# A minibinder for a Campylobacter dehydrogenase domain

The target is a Campylobacter protein containing a 3-hydroxyacyl-CoA dehydrogenase NAD-binding domain; the sequence may cover only one domain.

Target sequence: MKEINIIDFGLMGKQISALFYLLGYEIGVYNKSKLNIYEFEKQIKLLQRKIDFSNFNAGKINIYQHIEDLKNSLTIESLNEYLNLKKEIMQILRDNNNIVFSNSSSLSMDDLNCDFIHFFNTIYIKLIELCDSNLERFTPLKDLKKLGFHIICSKGNRGALANLLLFNEISSFF

Starting binder, 78 residues: SNIKERTRENLRALARILGKTSDPTIREIAEVLIENLDEVEEELEENEDDIDEDEKEDLEELLRPLGKVIKNIRKAAQ

The site combines hydrophobic loop residues (Phe120, Tyr124, Ile125), neighboring strands (Leu127, Ile152), a nonpolar helical stretch (Ala160 to Leu165) and a helix bearing Arg49 and Lys50. The binder meets it mainly with its second and third helices. Changes are always in the binder, and residues numbered above 100 are always the target's.

All structures and binding effects here are computed, not measured. Each design is compared with the baseline, the best design up to that point.

## 1. Positions 33 and 52

Changing leucine 33 to alanine and aspartate 52 to glutamine makes the binder far less likely to bind, by the model. No reliable pose emerges. Leu33 originally packs against Phe120 and Ile125, while Asp52 pairs with the target's Arg49. Losing either the bulk or the charge could be responsible.

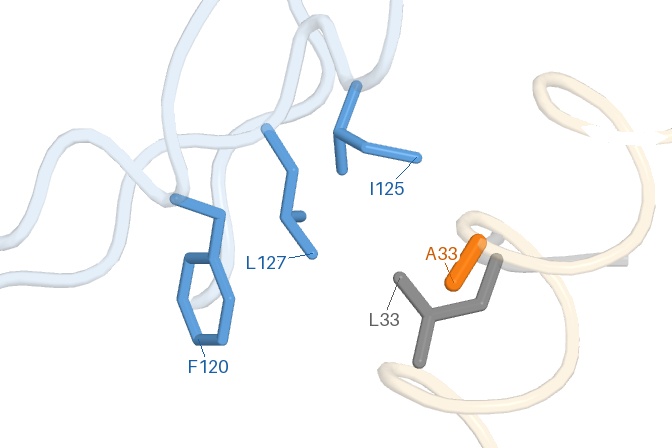
Leucine 33 to alanine near Phe120, Ile125 and Leu127, with the old side chain gray, the new one orange and target residues blue. Only one of the repeated predictions is pictured each time, with dashes for its possible hydrogen bonds; the text follows the consensus of the predictions, so the two can differ.

## 2. Position 65

With proline 65 changed to arginine, predicted affinity increases. Proline makes no consistent target contact, whereas arginine lies against Phe120 and Leu165 and hydrogen-bonds to the Phe120 backbone. Its long stem and polar tip seem to suit a greasy surface with exposed backbone, and removing proline may also steady the third helix. Arg65 joins the baseline.

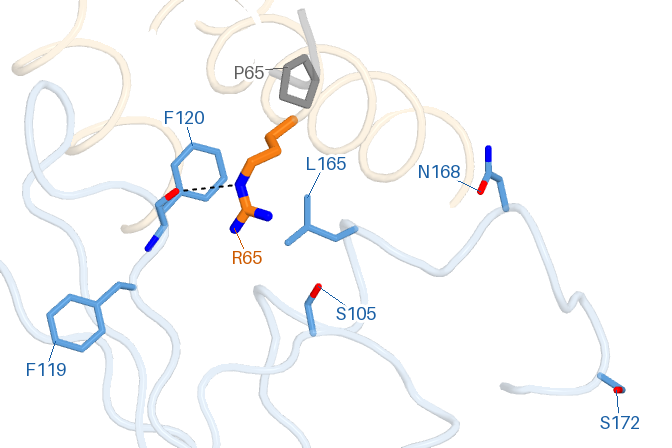
Proline 65 to arginine, with target residues including Phe119, Phe120 and Leu165.

## 3. Position 37

Computed binding goes down sharply on changing leucine 37 to arginine. Leu37 rests on Ile125, and the variant has no dependable pose. A charged group is probably hard to accommodate at this nonpolar contact.

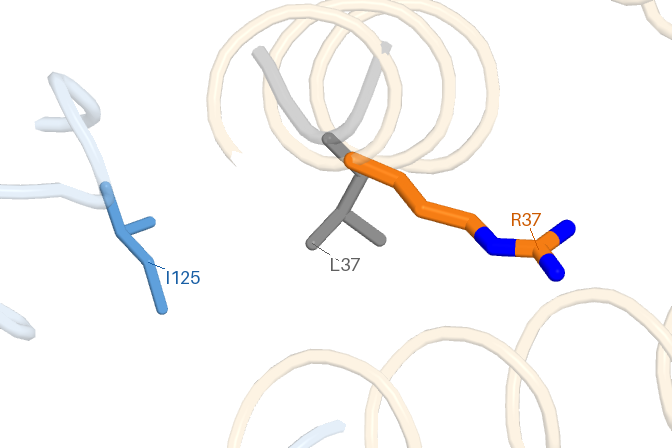
Leucine 37 to arginine beside the target's Ile125.

## 4. Position 58

The change of aspartate 58 to phenylalanine decreases predicted affinity. Aspartate touches Ile123 and hydrogen-bonds to the target's Gln15. The ring gives up that bond and reaches Tyr124 and Phe173, but the binder shifts, separating its Leu37 from Ile125 and its Leu62 from Phe120. The new packing apparently does not repay these losses.

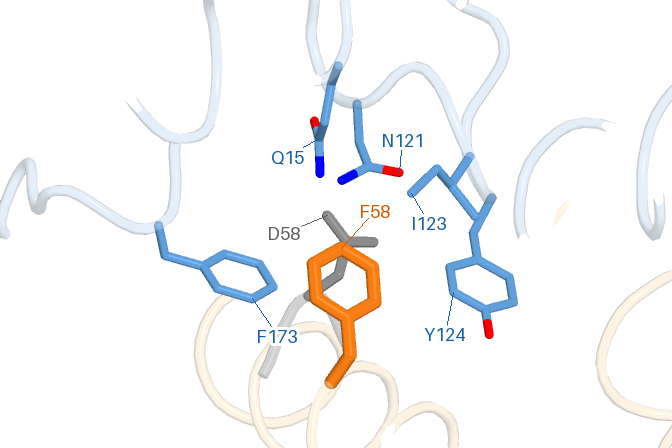
Aspartate 58 to phenylalanine, with the target's Gln15, Ile123, Tyr124 and Phe173.

## 5. Positions 33 and 65

When leucine 33 goes to phenylalanine and arginine 65 to methionine, computed binding goes down. Phe33 meets Ile125 and Leu127 instead of Phe120. Met65 touches Leu166, losing arginine's packing and backbone hydrogen bond. Both positions thus let go of Phe120, a plausible cost that cannot be assigned to either alone.

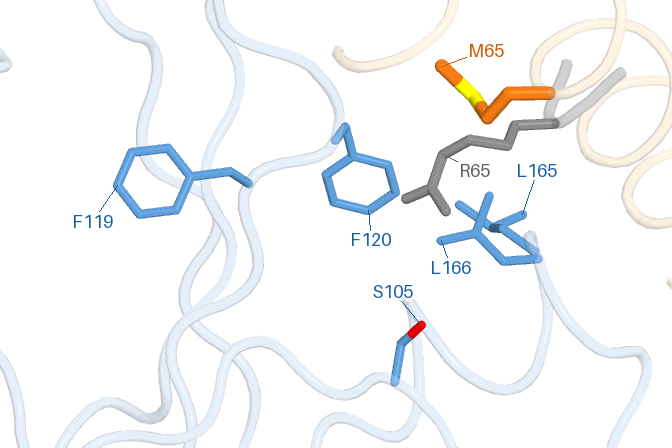
Arginine 65 to methionine, with target residues including Phe120, Leu165 and Leu166.

## 6. Positions 55 and 68

A design changing glutamate 55 to isoleucine and lysine 68 to tyrosine is much less likely to bind, by the model. Glu55 forms salt bridges with the target's Arg49 and Lys50 and hydrogen-bonds to Tyr124; isoleucine keeps only the packing on the target's Leu46. Tyr68 meets Asn168, where lysine merely grazes Leu164 and Leu165. The lost polar network is the likelier cause, though the changes are not separated.

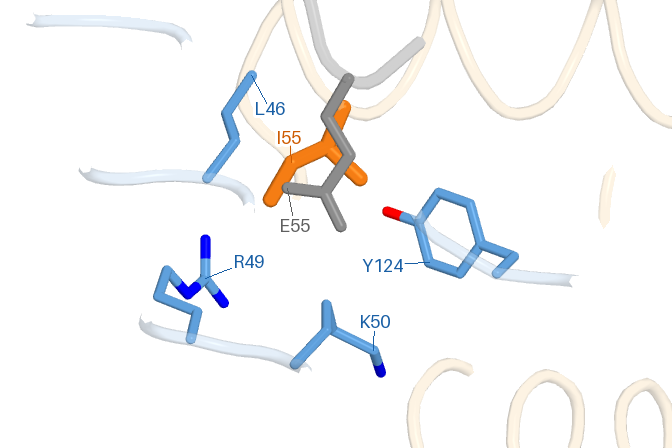
Glutamate 55 to isoleucine among the target's Leu46, Arg49, Lys50 and Tyr124.

## 7. Position 76

Changing alanine 76 to isoleucine leaves predicted affinity about the same. Alanine has no stable contact, and isoleucine only brushes Leu164, suggesting that this position is too peripheral for extra bulk to matter. The baseline keeps alanine.

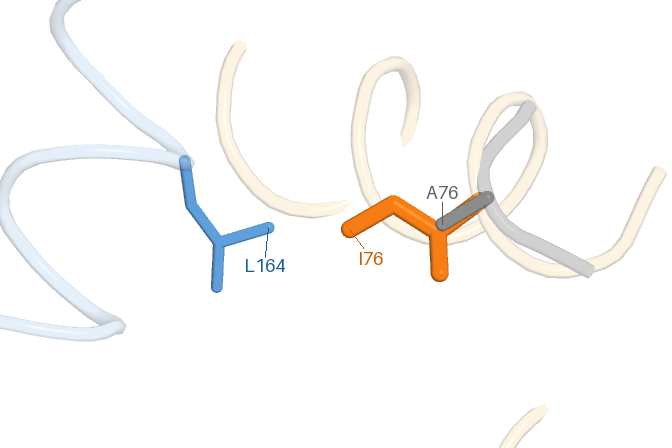
Alanine 76 to isoleucine near the target's Leu164.

## 8. Position 55

With glutamate 55 changed to asparagine, predicted affinity decreases steeply. Like isoleucine, asparagine retains only the contact with the target's Leu46, and here the pose shifts too. This single change suggests that polarity is not enough: the position seems to need glutamate's charge, its reach, or both.

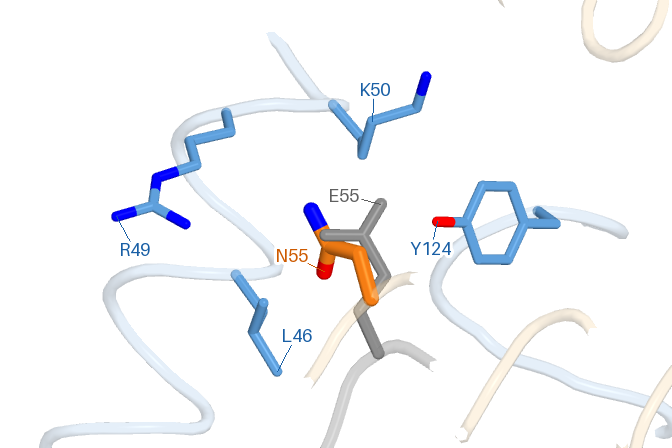
Glutamate 55 to asparagine, with the target's Leu46, Arg49, Lys50 and Tyr124.

## 9. Position 43

Computed binding holds roughly steady after changing glutamate 43 to aspartate. The shorter acid keeps the salt bridge to the target's Lys50 and adds one to Arg49. Meanwhile the binder's Asp52 loses Arg49 and its Glu55 loses Lys50, so the charge pairs appear to be redistributed without net gain. Glu43 stays.

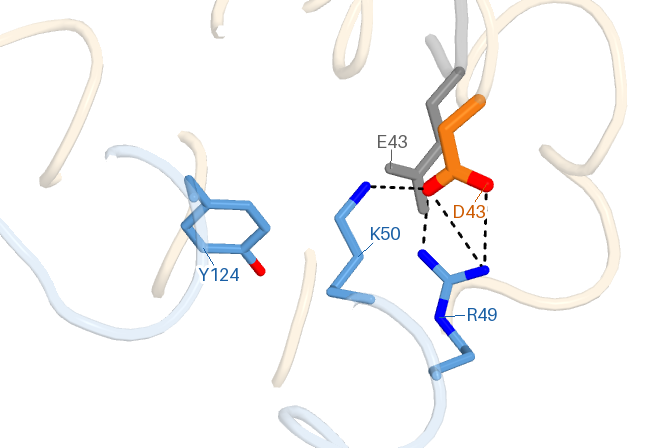
Glutamate 43 to aspartate facing the target's Arg49, Lys50 and Tyr124.

## 10. Position 29

Changing isoleucine 29 to lysine sends computed binding far down. Lysine preserves isoleucine's contact with Ile152 and adds a salt bridge to Glu129 and a hydrogen bond to Asn163. However, the pose moves, and the binder's third helix loses packing on Phe120, Ile123 and Leu165. New polar bonds seem a poor trade for that hydrophobic fit.

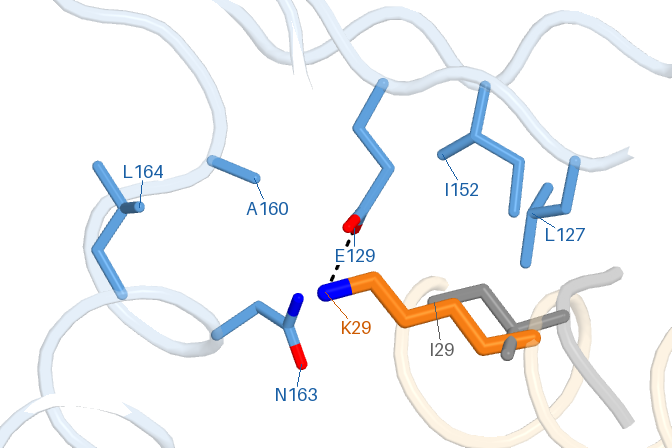
Isoleucine 29 to lysine, with target residues including Glu129, Ile152 and Asn163.

## 11. Positions 43 and 62

Predicted affinity decreases greatly when glutamate 43 goes to alanine and leucine 62 to alanine. Ala43 cannot form the salt bridge to the target's Lys50. Leu62 nestles among Phe120, Asn121, Tyr124 and Ile125, of which Ala62 reaches only Asn121. The binder also shifts and loses strand contacts. An emptied hydrophobic pocket is a plausible cause, but the missing charge may contribute.

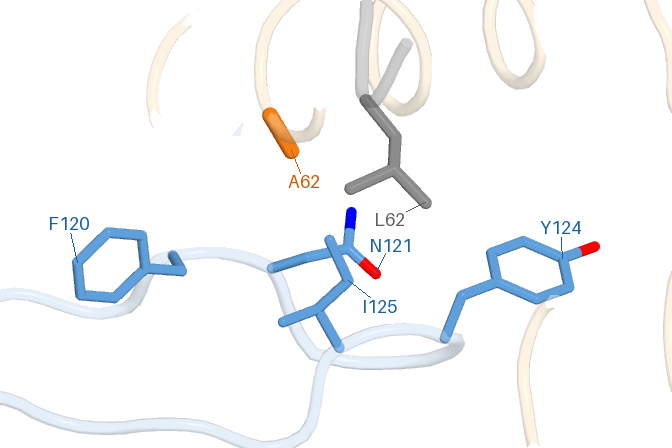
Leucine 62 to alanine amid the target's Phe120, Asn121, Tyr124 and Ile125.

## 12. Position 72

The binder is less likely to bind, by the model, with asparagine 72 changed to isoleucine. Asparagine hydrogen-bonds to the Leu164 backbone, which an isoleucine side chain cannot do. Isoleucine packs against Leu164, Leu165, Asn168 and Ile170, but the pose shifts and the binder's Arg65 loses its bond to Phe120. These backbone bonds may help hold the helix in place.

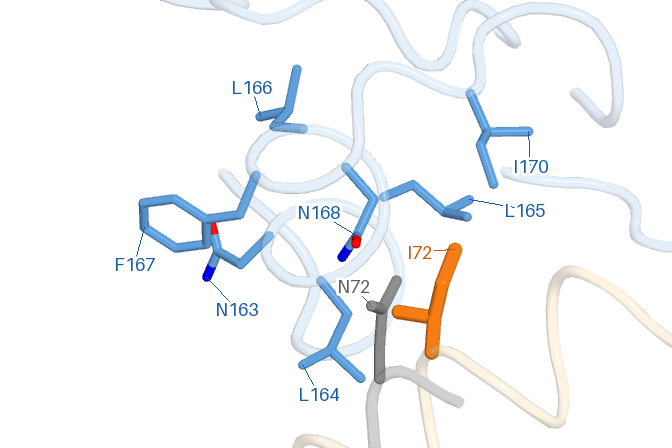
Asparagine 72 to isoleucine beside target residues Asn163 to Asn168 and Ile170.

## 13. Position 36

On changing asparagine 36 to valine, computed binding goes down. Both residues pack on Ile125, but only asparagine hydrogen-bonds to the Lys126 backbone. The variant adopts a different pose, suggesting that this bond helps position the second helix.

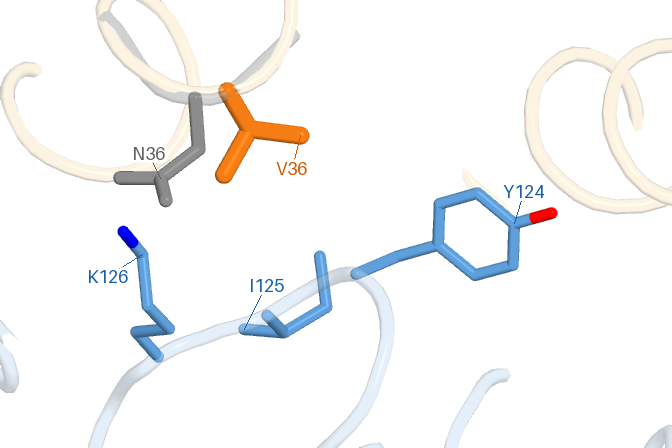
Asparagine 36 to valine, with the target's Tyr124, Ile125 and Lys126.

## 14. Positions 33 and 55

Changing leucine 33 to glutamate and glutamate 55 to lysine brings a large decrease in predicted affinity. The model finds no convincing pose. Judging from the baseline, one change puts an acid against Phe120, and the other a positive charge beside the target's Arg49 and Lys50. Either could be costly.

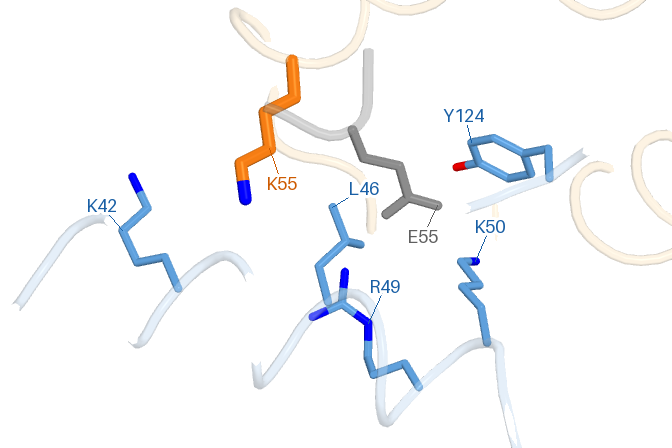
Glutamate 55 to lysine, laid onto the baseline's pose, near the target's Lys42, Leu46, Arg49, Lys50 and Tyr124.

## 15. Position 40

With valine 40 changed to isoleucine, the design is less likely to bind, by the model. Both side chains pack on Tyr124, so the local contact does not explain the result. The binder's Leu37, Asp58 and Arg65 each lose some packing, perhaps because the extra carbon crowds a close fit.

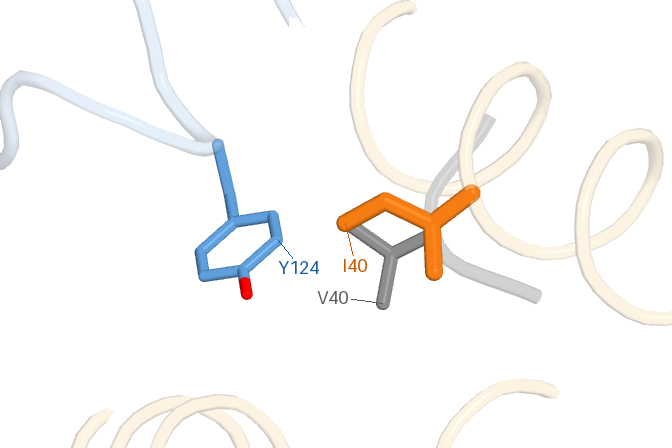
Valine 40 to isoleucine against the target's Tyr124.

## 16. Positions 26 and 33

Computed binding goes up when isoleucine 26 changes to tyrosine and leucine 33 to isoleucine. Tyr26 keeps the contact with Leu164 and extends to Ala160, while Ile33 stays on Phe120. The binder's Ile29 also gains Leu161 and Leu164. Fuller coverage of this nonpolar stretch may explain the gain, though neither change is tested alone. Both are kept.

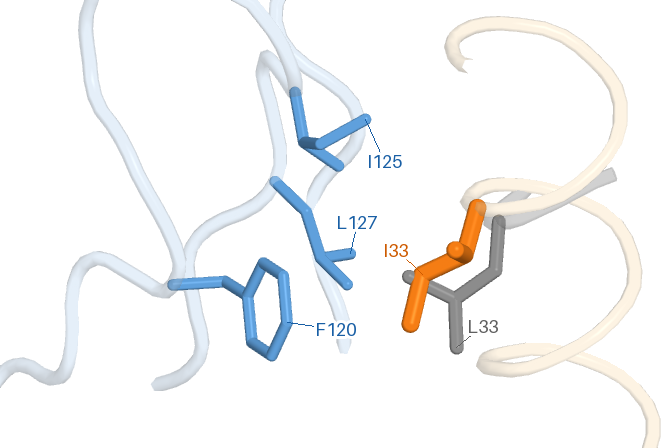
Leucine 33 to isoleucine, with the target's Phe120, Ile125 and Leu127.

## What the target wants

The best design overall is design 16, carrying Tyr26, Ile33 and Arg65. It is far more likely to bind than the starting design, by the model, and its interface is predicted with confidence.

Final sequence: SNIKERTRENLRALARILGKTSDPTYREIAEVIIENLDEVEEELEENEDDIDEDEKEDLEELLRRLGKVIKNIRKAAQ

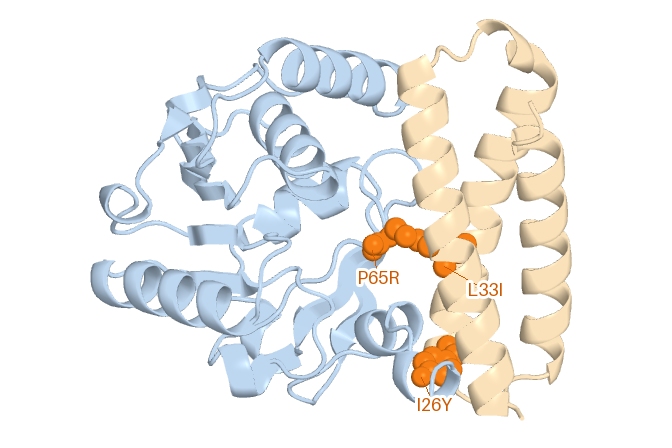
The final complex, target pale blue and binder pale orange, with side chains that differ from the start as orange spheres.

The predictions favor a closely fitted aliphatic core on the binder: Ile29 against Ile152 and the nonpolar helix, Ile33 on Phe120, Leu37 on Ile125, Val40 on Tyr124, and Leu62 among the loop residues. Tyr26, as tested alongside Ile33, extends this surface over Ala160 and Leu164.

Around that core, they favor side chains that hydrogen-bond to the target's backbone: Asn36, Arg65 and Asn72. Facing the target's Arg49 and Lys50, they favor glutamate at binder position 55 and accept either acid at 43.

They disfavor positive charge at 29 or 37, hydrophobic replacements for the two asparagines, loss of the acid at 55, and extra bulk at 40 or 58. A new contact seems to help only when the existing fit survives it.